The target is a BLUF domain-containing protein from Alphaproteobacteria, a member of a family known for sensing blue light. Its binding site combines a helical stretch with neighboring strands, mixing hydrophobic and charged side chains. The binder is a nanobody, and both chains are numbered sequentially, without an antibody numbering scheme.

Target sequence: MLNYIIYYSFSRSEVSSIELEGILRKARDWNQAHEITGLLIYRFNKMFKRGNFLQIIEGPKNSILLAWERISADPRHHTITVLEDGNFVERNFSAWSMGLKNLDTEMLREVPGFININNDHFWSNPNNLKPTALELLRNFYDMG

Starting nanobody: EVQLVESGGGLVQAGGSLRLSCVASGIGSGLYSMAWYRQPPGNERDWVATIFYVVTEYADSVKGRFTVSRDNAKNTLYLQMNSLEPEDTATYYCWDYRRKIWGQGTLVTVSS

A model of the two together, with the target as the first chain:
């Protein structure tokens, strides 16, 4: 039985491309070591110079509990809201990946774990997600 | 065809309250990702508030005075506006992020 959690949060400040690469590499290594798969999306609004995180993670119960402790204590974001949690029978993601919206992705294109979410092909190929989870991710993407 | 129709605007004294409604018609799913914007006379359209599922966010100028909410059974988005100030005078629009449509607007005038 796999646990999952979906949360939404606000970035505390503008997150640079260098910082995002660090997040991607460290989180992917940690999540792989703890059998966590999922998707993190960072969406930036250039007009208001602020961003949001949305993440779904799935994995063994103890791993998800440890991950939540780390996420909840992370000073790079605030106002962390759980949108959904529960159990999956099987994994919806083969690995843990990160996508970006409204940012230059040149620096990250070749980093393992980066995924391009800015094309219709990604959104038309749901990776076995439940329709409600896909709808939630899409609605977040469309907000900015 | 999906449409958004705002109502509840009008003339109100400073310090007063109004509740705006935005009714959606022709939709097949709920109003999960919505916003209120406003356009003061002679100015650009400004963001006021957003609702995303259970998460709400407000512009600094209205935080603590305005509350966004929704009733998906009625396909209606609300904006409760309290402690109104003359600077809140504007045409208020609802925006549906998913469907990328605006309402027609409702005028709010706050007199001193």
């Amino acid at each position: 039985m796999l646990n999952y959690i979906i949360y939404y949060s606000f970035s505390r400040s503008e997150v640079s491309s260098i910082e995002l690469e660090g997040i991607l590499r460290k989180a992917r290594d940690w999540n792989q070591a703890h059998e966590i798969t999922g998707l993190l999306i960072y969406r930036f609004n250039k007009m208001f110079k602020r961003g949001n995180f949305l993440q779904i993670i799935e994995g063994p119960k103890n791993s998800i509990l440890l991950a939540w402790e780390r996420i909840s204590a992370d000073p790079r974001h605030h106002t962390i809201t759980v949108l959904e949690d529960g159990n999956f029978v099987e994994r919806n993601f083969s690995a843990w990946s990160m996508g970006l919206k409204n940012l230059d992705t040149e620096m990250l294109r070749e980093v393992p774990g980066f995924i391009n979410i800015n094309n219709d092909h990604f959104w038309s190929n749901p990776n076995n997600l439940k329709p409600t989870a896909l709808e939630l991710l899409r609605n977040f993407y469309d907000m900015g | 065809e999906v449409q958004l129709v705002e109502s509840g605007g009008g003339l109100v004294q400073a310090g007063g309250s109004l509740r705006l409604s935005c009714v959606a018609s022709g939709i097949g799913s709920g109003l999960y990702s919505m916003a209120w914007y406003r356009q003061p006379p002679g100015n650009e359209r400004d963001w006021v508030a957003t609702i995303f599922y259970v998460v709400t966010e407000y512009a600094d100028s209205v935080k603590g005075r305005f509350t966004v909410s929704r009733d998906n059974a009625k396909n209606t988005l609300y904006l409760q506006m309290n402690s109104l100030e003359p600077e809140d005078t504007a045409t208020y629009y609802c925006w549906d992020y998913r469907r990328k449509i605006w309402g027609q607007g409702t005028l709010v005038t706050v007199s001193s």

All structures and outcomes here are computed, not measured. Each variant edits the best nanobody so far, called the reference.

What does Y32L+Y97F+R98H do to the starting design? The binder's Tyr32 grazes target Glu135 and Asn139, Tyr97 rests on target Met143, and Arg98 forms a salt bridge with Glu135. The variant ranks higher and becomes the reference. Leu32 packs against Glu135 and Asn139, Phe97 stays on Met143, and His98 lies against target Arg138 and Asn139 while hydrogen-bonding to Asp142. Binder Ser33 replaces Tyr53 as Asn139's hydrogen-bond partner. A closer fit along the helix may outweigh the lost salt bridge.

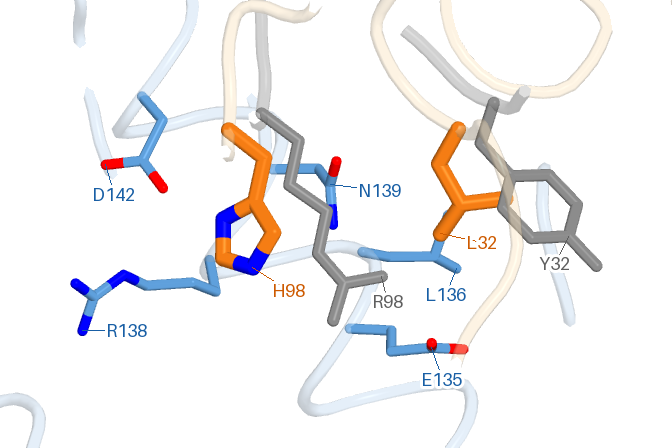
R98H and Y32L near target Glu135, Asn139 and Asp142, with old side chains gray, new ones orange and target residues blue. Throughout, dashed lines are the polar contacts of just the one model drawn; some don't hold up in repeat predictions, and the text doesn't count them.

What if L32Y+F97Y restores both tyrosines? Leu32 contacts target Glu135 and Asn139, and Phe97 contacts Met143. This variant ranks far lower, with no reliable pose. Only His98 now differs from the start, so that edit alone does not account for the earlier gain.

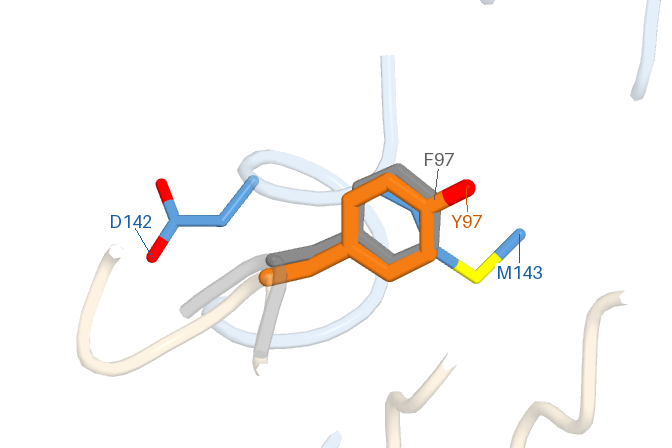
F97Y beside target Asp142 and Met143.

How does T50E+F97I fare? Thr50 brushes target Met143, the residue Phe97 leans on. The pair underperforms badly in silico, and its placement is uncertain. A charge near the methionine could be costly, as could replacing a flat ring with a branched chain.

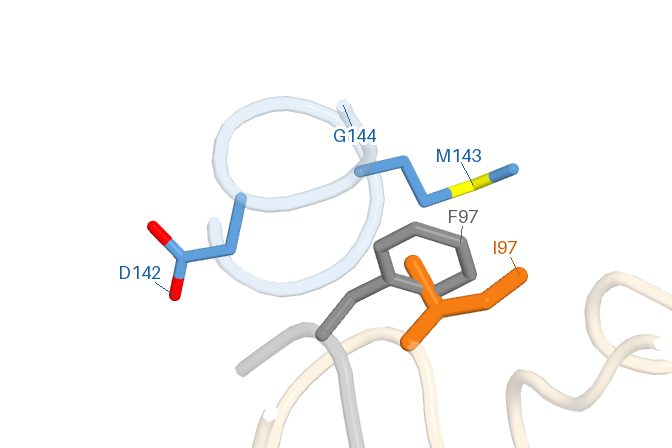
F97I with target Asp142, Met143 and Gly144.

Where does G30Y+Y53L land? Gly30 only skims target Glu135, while Tyr53 packs on target Leu83 and Leu136 and hydrogen-bonds to Glu84. It lands far lower in the ranking, without a dependable pose. Leucine cannot make that hydrogen bond and tyrosine adds bulk at 30, but the cause stays unclear.

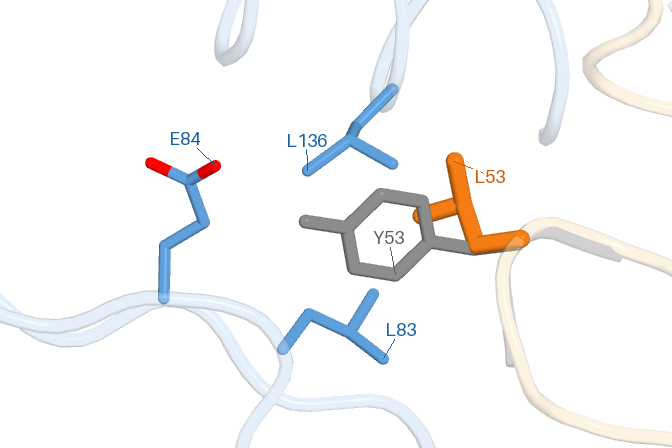
Y53L laid onto the reference pose, near target Leu83, Glu84 and Leu136.

What about G30R+Y53D at the same positions? Again the edits replace Gly30, at the edge of target Glu135, and Tyr53, by Leu83, Glu84 and Leu136. The variant outperforms the reference by a wide margin in silico and takes its place. Arg30 packs on target Thr132 and forms a salt bridge with Glu135, which loses a hydrogen bond to binder Ser29. Asp53 keeps both leucine contacts but not the Glu84 bond. The new charge pair is a plausible source of the gain, though neither edit is tested alone.

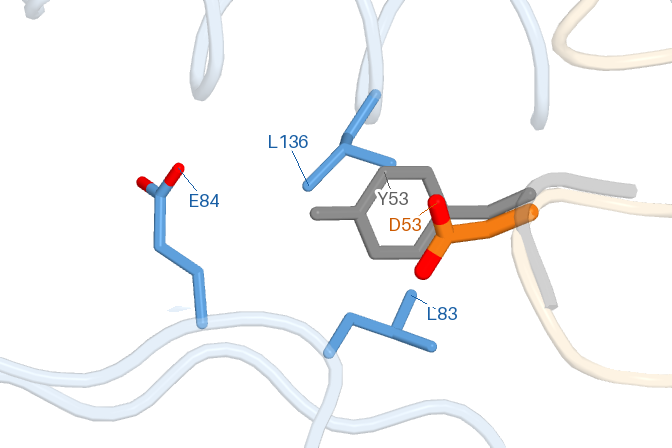
Y53D among target Leu83, Glu84 and Leu136.

How does CDR3 respond to F97Y+H98F? Phe97 sits on target Met143, and His98 touches Arg138 and Asn139 and hydrogen-bonds to Asp142. The result ranks much lower. Both new rings keep the packing, and binder Trp47 picks up target Phe48, but the Asp142 bond disappears. Phenylalanine has no polar group to supply it, and the added hydroxyl at 97 may also hurt.

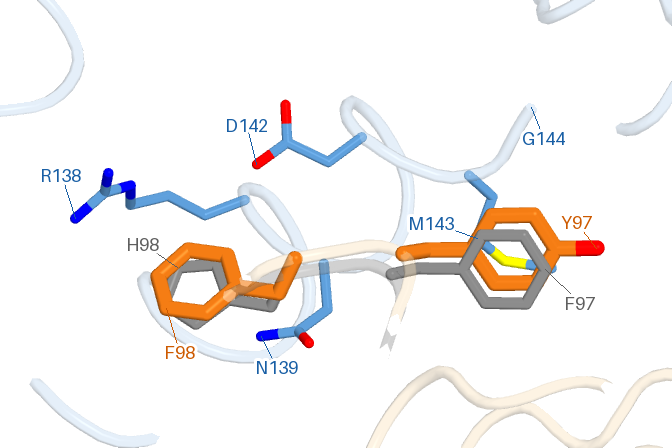
H98F and F97Y along target Arg138, Asn139, Asp142 and Met143.

What happens when R30E+K100E reverses two charges? Arg30 engages target Thr132 and Glu135, while Lys100 lightly touches Asp142. In silico, the variant underperforms heavily and adopts a different pose. Glu30 has no lasting partner, and Glu100 forms a salt bridge with target Arg43 and hydrogen bonds with Asn45 and the Arg50 backbone. Repulsion from the acidic helix probably disfavors the earlier arrangement.

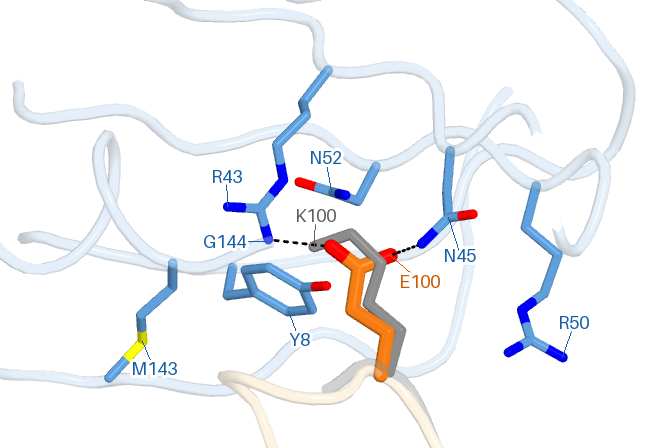
K100E near target Arg43, Asn45 and Arg50, with the old binder laid onto the new pose.

Does G28D+T56P make a difference? Neither Gly28 nor Thr56 has a steady contact with the target. The variant ranks higher and is carried forward as the reference. Asp28 still touches nothing consistently, and Pro56 just reaches target Phe10, so contacts do not explain the gain. Both edits restrict backbone freedom, which might steady the loops.

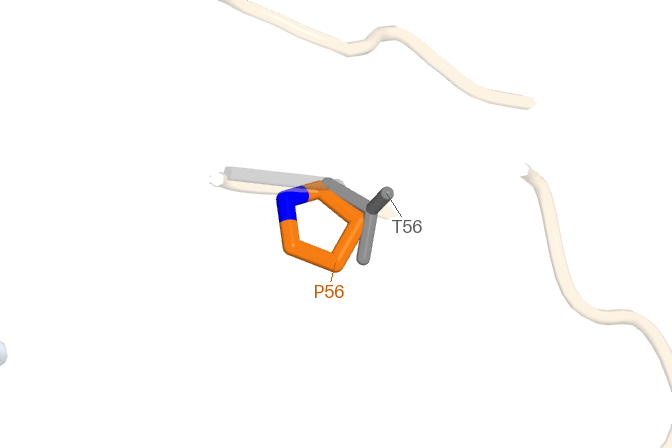
T56P, with no target residue close enough to draw.

What follows from F52N+F97V? Phe52 nestles among target Tyr8, Leu54, Leu83, Leu136, Asn139, Phe140 and Met143, and Phe97 also meets Met143. The ranking falls far lower, and no convincing pose emerges. Small, polar asparagine would probably leave that largely hydrophobic pocket underfilled, while valine offers the methionine less surface.

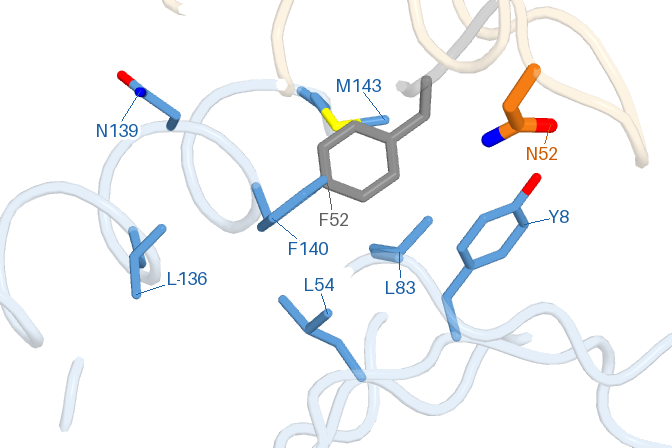
F52N surrounded by target Tyr8, Leu54, Leu83, Leu136, Phe140 and Met143.

How does S29D+F97L compare? Ser29 lies at the fringe of target Glu135, and Phe97 lies against Met143. This one underperforms in silico. Leu97 preserves the methionine contact and binder Lys100 gains a hydrogen bond to the target's Asp142 backbone, but Asp29 presses close to Glu135. Repulsion between the two acids is a likely cost, perhaps alongside the loss of the ring.

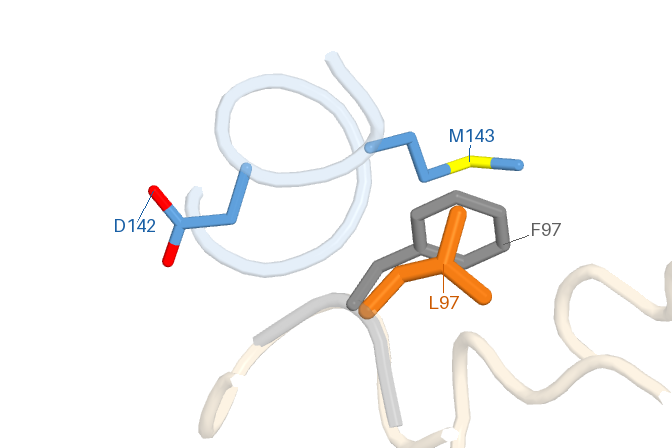
F97L next to target Asp142 and Met143.

What comes of the smaller side chains in L32S+F52V? Leu32 covers target Glu135, Leu136 and Asn139, and Phe52 fills the pocket between helix and strands. The variant ranks far below the reference and cannot be placed with confidence. Valine is still hydrophobic, so size may matter at 52, although Ser32 also removes nonpolar surface.

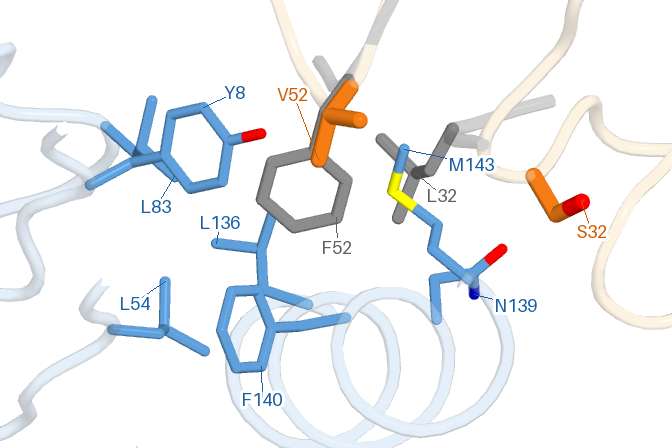
F52V and L32S laid onto the reference pose, near target Tyr8, Leu136, Asn139 and Phe140.

What is the effect of E57Y+F97H+H98R? Glu57 packs on target Phe10 and forms a salt bridge with Arg50, Phe97 touches Met143, and His98 contacts Asn139 and bonds to Asp142. Together the edits rank much lower, leaving the pose unresolved. Tyrosine cannot replace the salt bridge and histidine makes 97 more polar, but the blame cannot be divided.

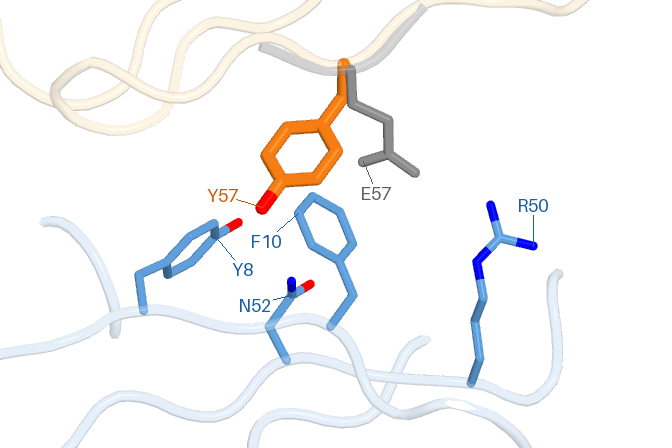
E57Y laid onto the reference pose, near target Tyr8, Phe10 and Arg50.

What does L32Y+D53Y+F97Y do in the current design? Leu32 lies along target Glu135, Leu136 and Asn139, Asp53 against Leu83 and Leu136, and Phe97 on Met143. The variant underperforms severely in silico, with no trustworthy pose. All three tyrosines were in the starting nanobody, and Arg30 evidently does not offset their return. Crowding near Leu136 is one possibility.

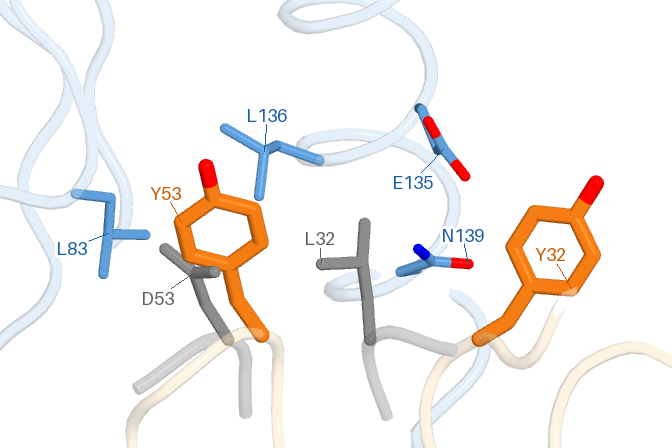
L32Y and D53Y by target Leu83, Glu135, Leu136 and Asn139.

How do the polar swaps S33D+T50S+D53N turn out? Ser33 hydrogen-bonds to target Asn139 and touches Met143, Thr50 grazes Met143, and Asp53 meets Leu83 and Leu136. They rank far lower, and the pose is in doubt. Asp33 would put a charge at the rim of the hydrophobic pocket, a reasonable suspect, though the other edits may contribute.

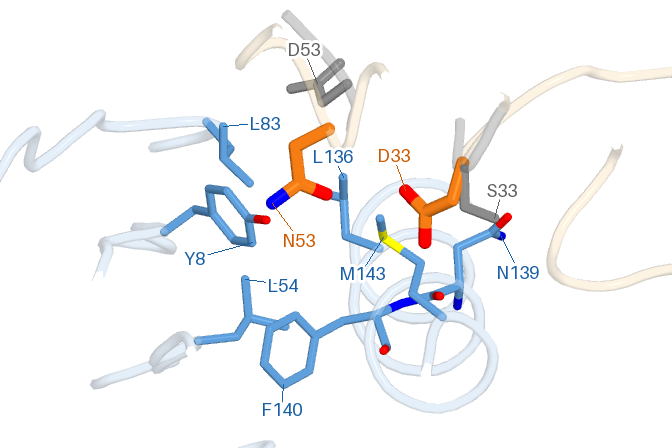
D53N and S33D laid onto the reference pose, near target Leu83, Leu136, Asn139 and Met143.

And R30S+M34V? Arg30 packs on target Thr132, bonds to its backbone and pairs with Glu135, while Met34 has no regular target contact. This variant ranks much lower than the reference. Ser30 manages a hydrogen bond to Glu135 but loses the salt bridge and Thr132. Val34 makes no steady contact and could be altering the nanobody's own packing.

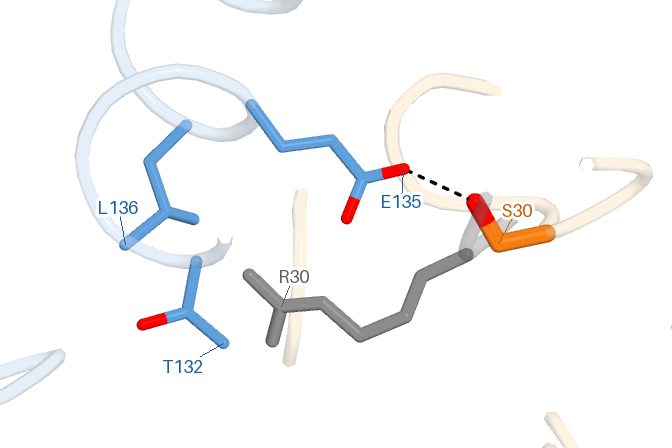
R30S near target Thr132, Glu135 and Leu136.

What changes with S33A+D53E? Ser33 bonds to target Asn139 and packs against it and Met143, and Asp53 contacts Leu83 and Leu136. The variant ranks about level with the reference, which stays in place. Ala33 and Glu53 retain the packing, without the hydrogen bond. This suggests that being small matters more at 33 than having a hydroxyl.

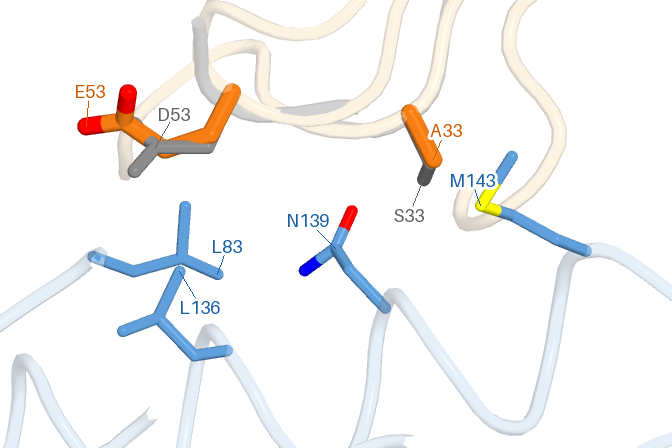
S33A and D53E with target Leu83, Leu136, Asn139 and Met143.

Where does S29N+R30S leave the design? Ser29 brushes target Glu135, and Arg30 holds both Glu135 and Thr132. The pair ranks lower. Neither new residue keeps a steady contact, and binder Phe52 loses touch with target Leu54. As with the other replacements of Arg30, losing its salt bridge is a likely factor.

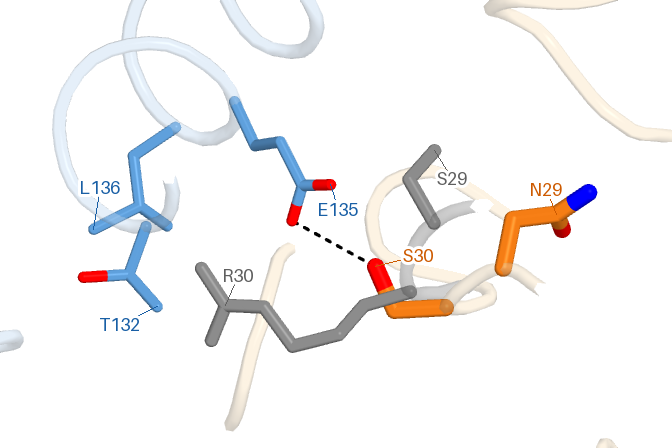
R30S and S29N near target Thr132, Glu135 and Leu136.

The best design overall is the reference established by G28D+T56P. It carries G28D+G30R+Y32L+Y53D+T56P+Y97F+R98H, ranks far higher than the start and has a confidently predicted interface.

Final nanobody: EVQLVESGGGLVQAGGSLRLSCVASGIDSRLLSMAWYRQPPGNERDWVATIFDVVPEYADSVKGRFTVSRDNAKNTLYLQMNSLEPEDTATYYCWDFHRKIWGQGTLVTVSS

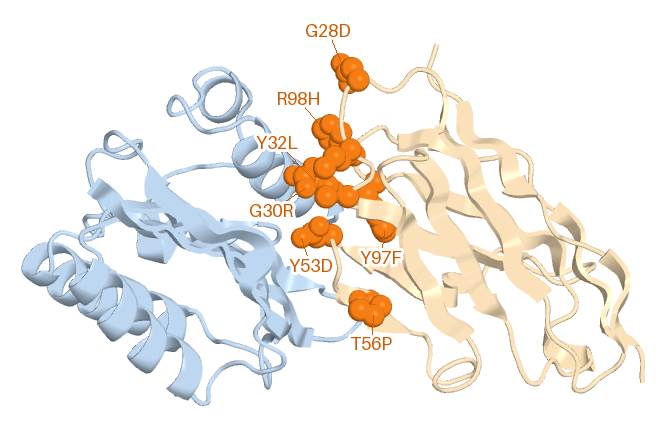
The final complex, with the target pale blue, the binder pale orange and side chains that differ from the start as orange spheres.

For this target, the predictions favor a large hydrophobic ring at binder position 52, filling the pocket lined by target Tyr8, Leu54, Leu83, Leu136, Phe140 and Met143. Along the helix, they favor leucine at 32, a small uncharged residue at 33, phenylalanine at 97 against Met143, and histidine at 98 to bond with Asp142. Opposite charges flank this core, with binder Arg30 meeting target Glu135 and binder Glu57 meeting target Arg50. Binder Val55 covers target Tyr8, Phe10 and Thr81, while either aspartate or glutamate appears acceptable at 53.

The predictions discourage acids at 29 or 30 beside Glu135, smaller residues at 52, added charge near Met143, and a return to tyrosine at 32 and 97. Because every variant combines edits, these preferences are inferences from groups of changes, and real binding remains untested.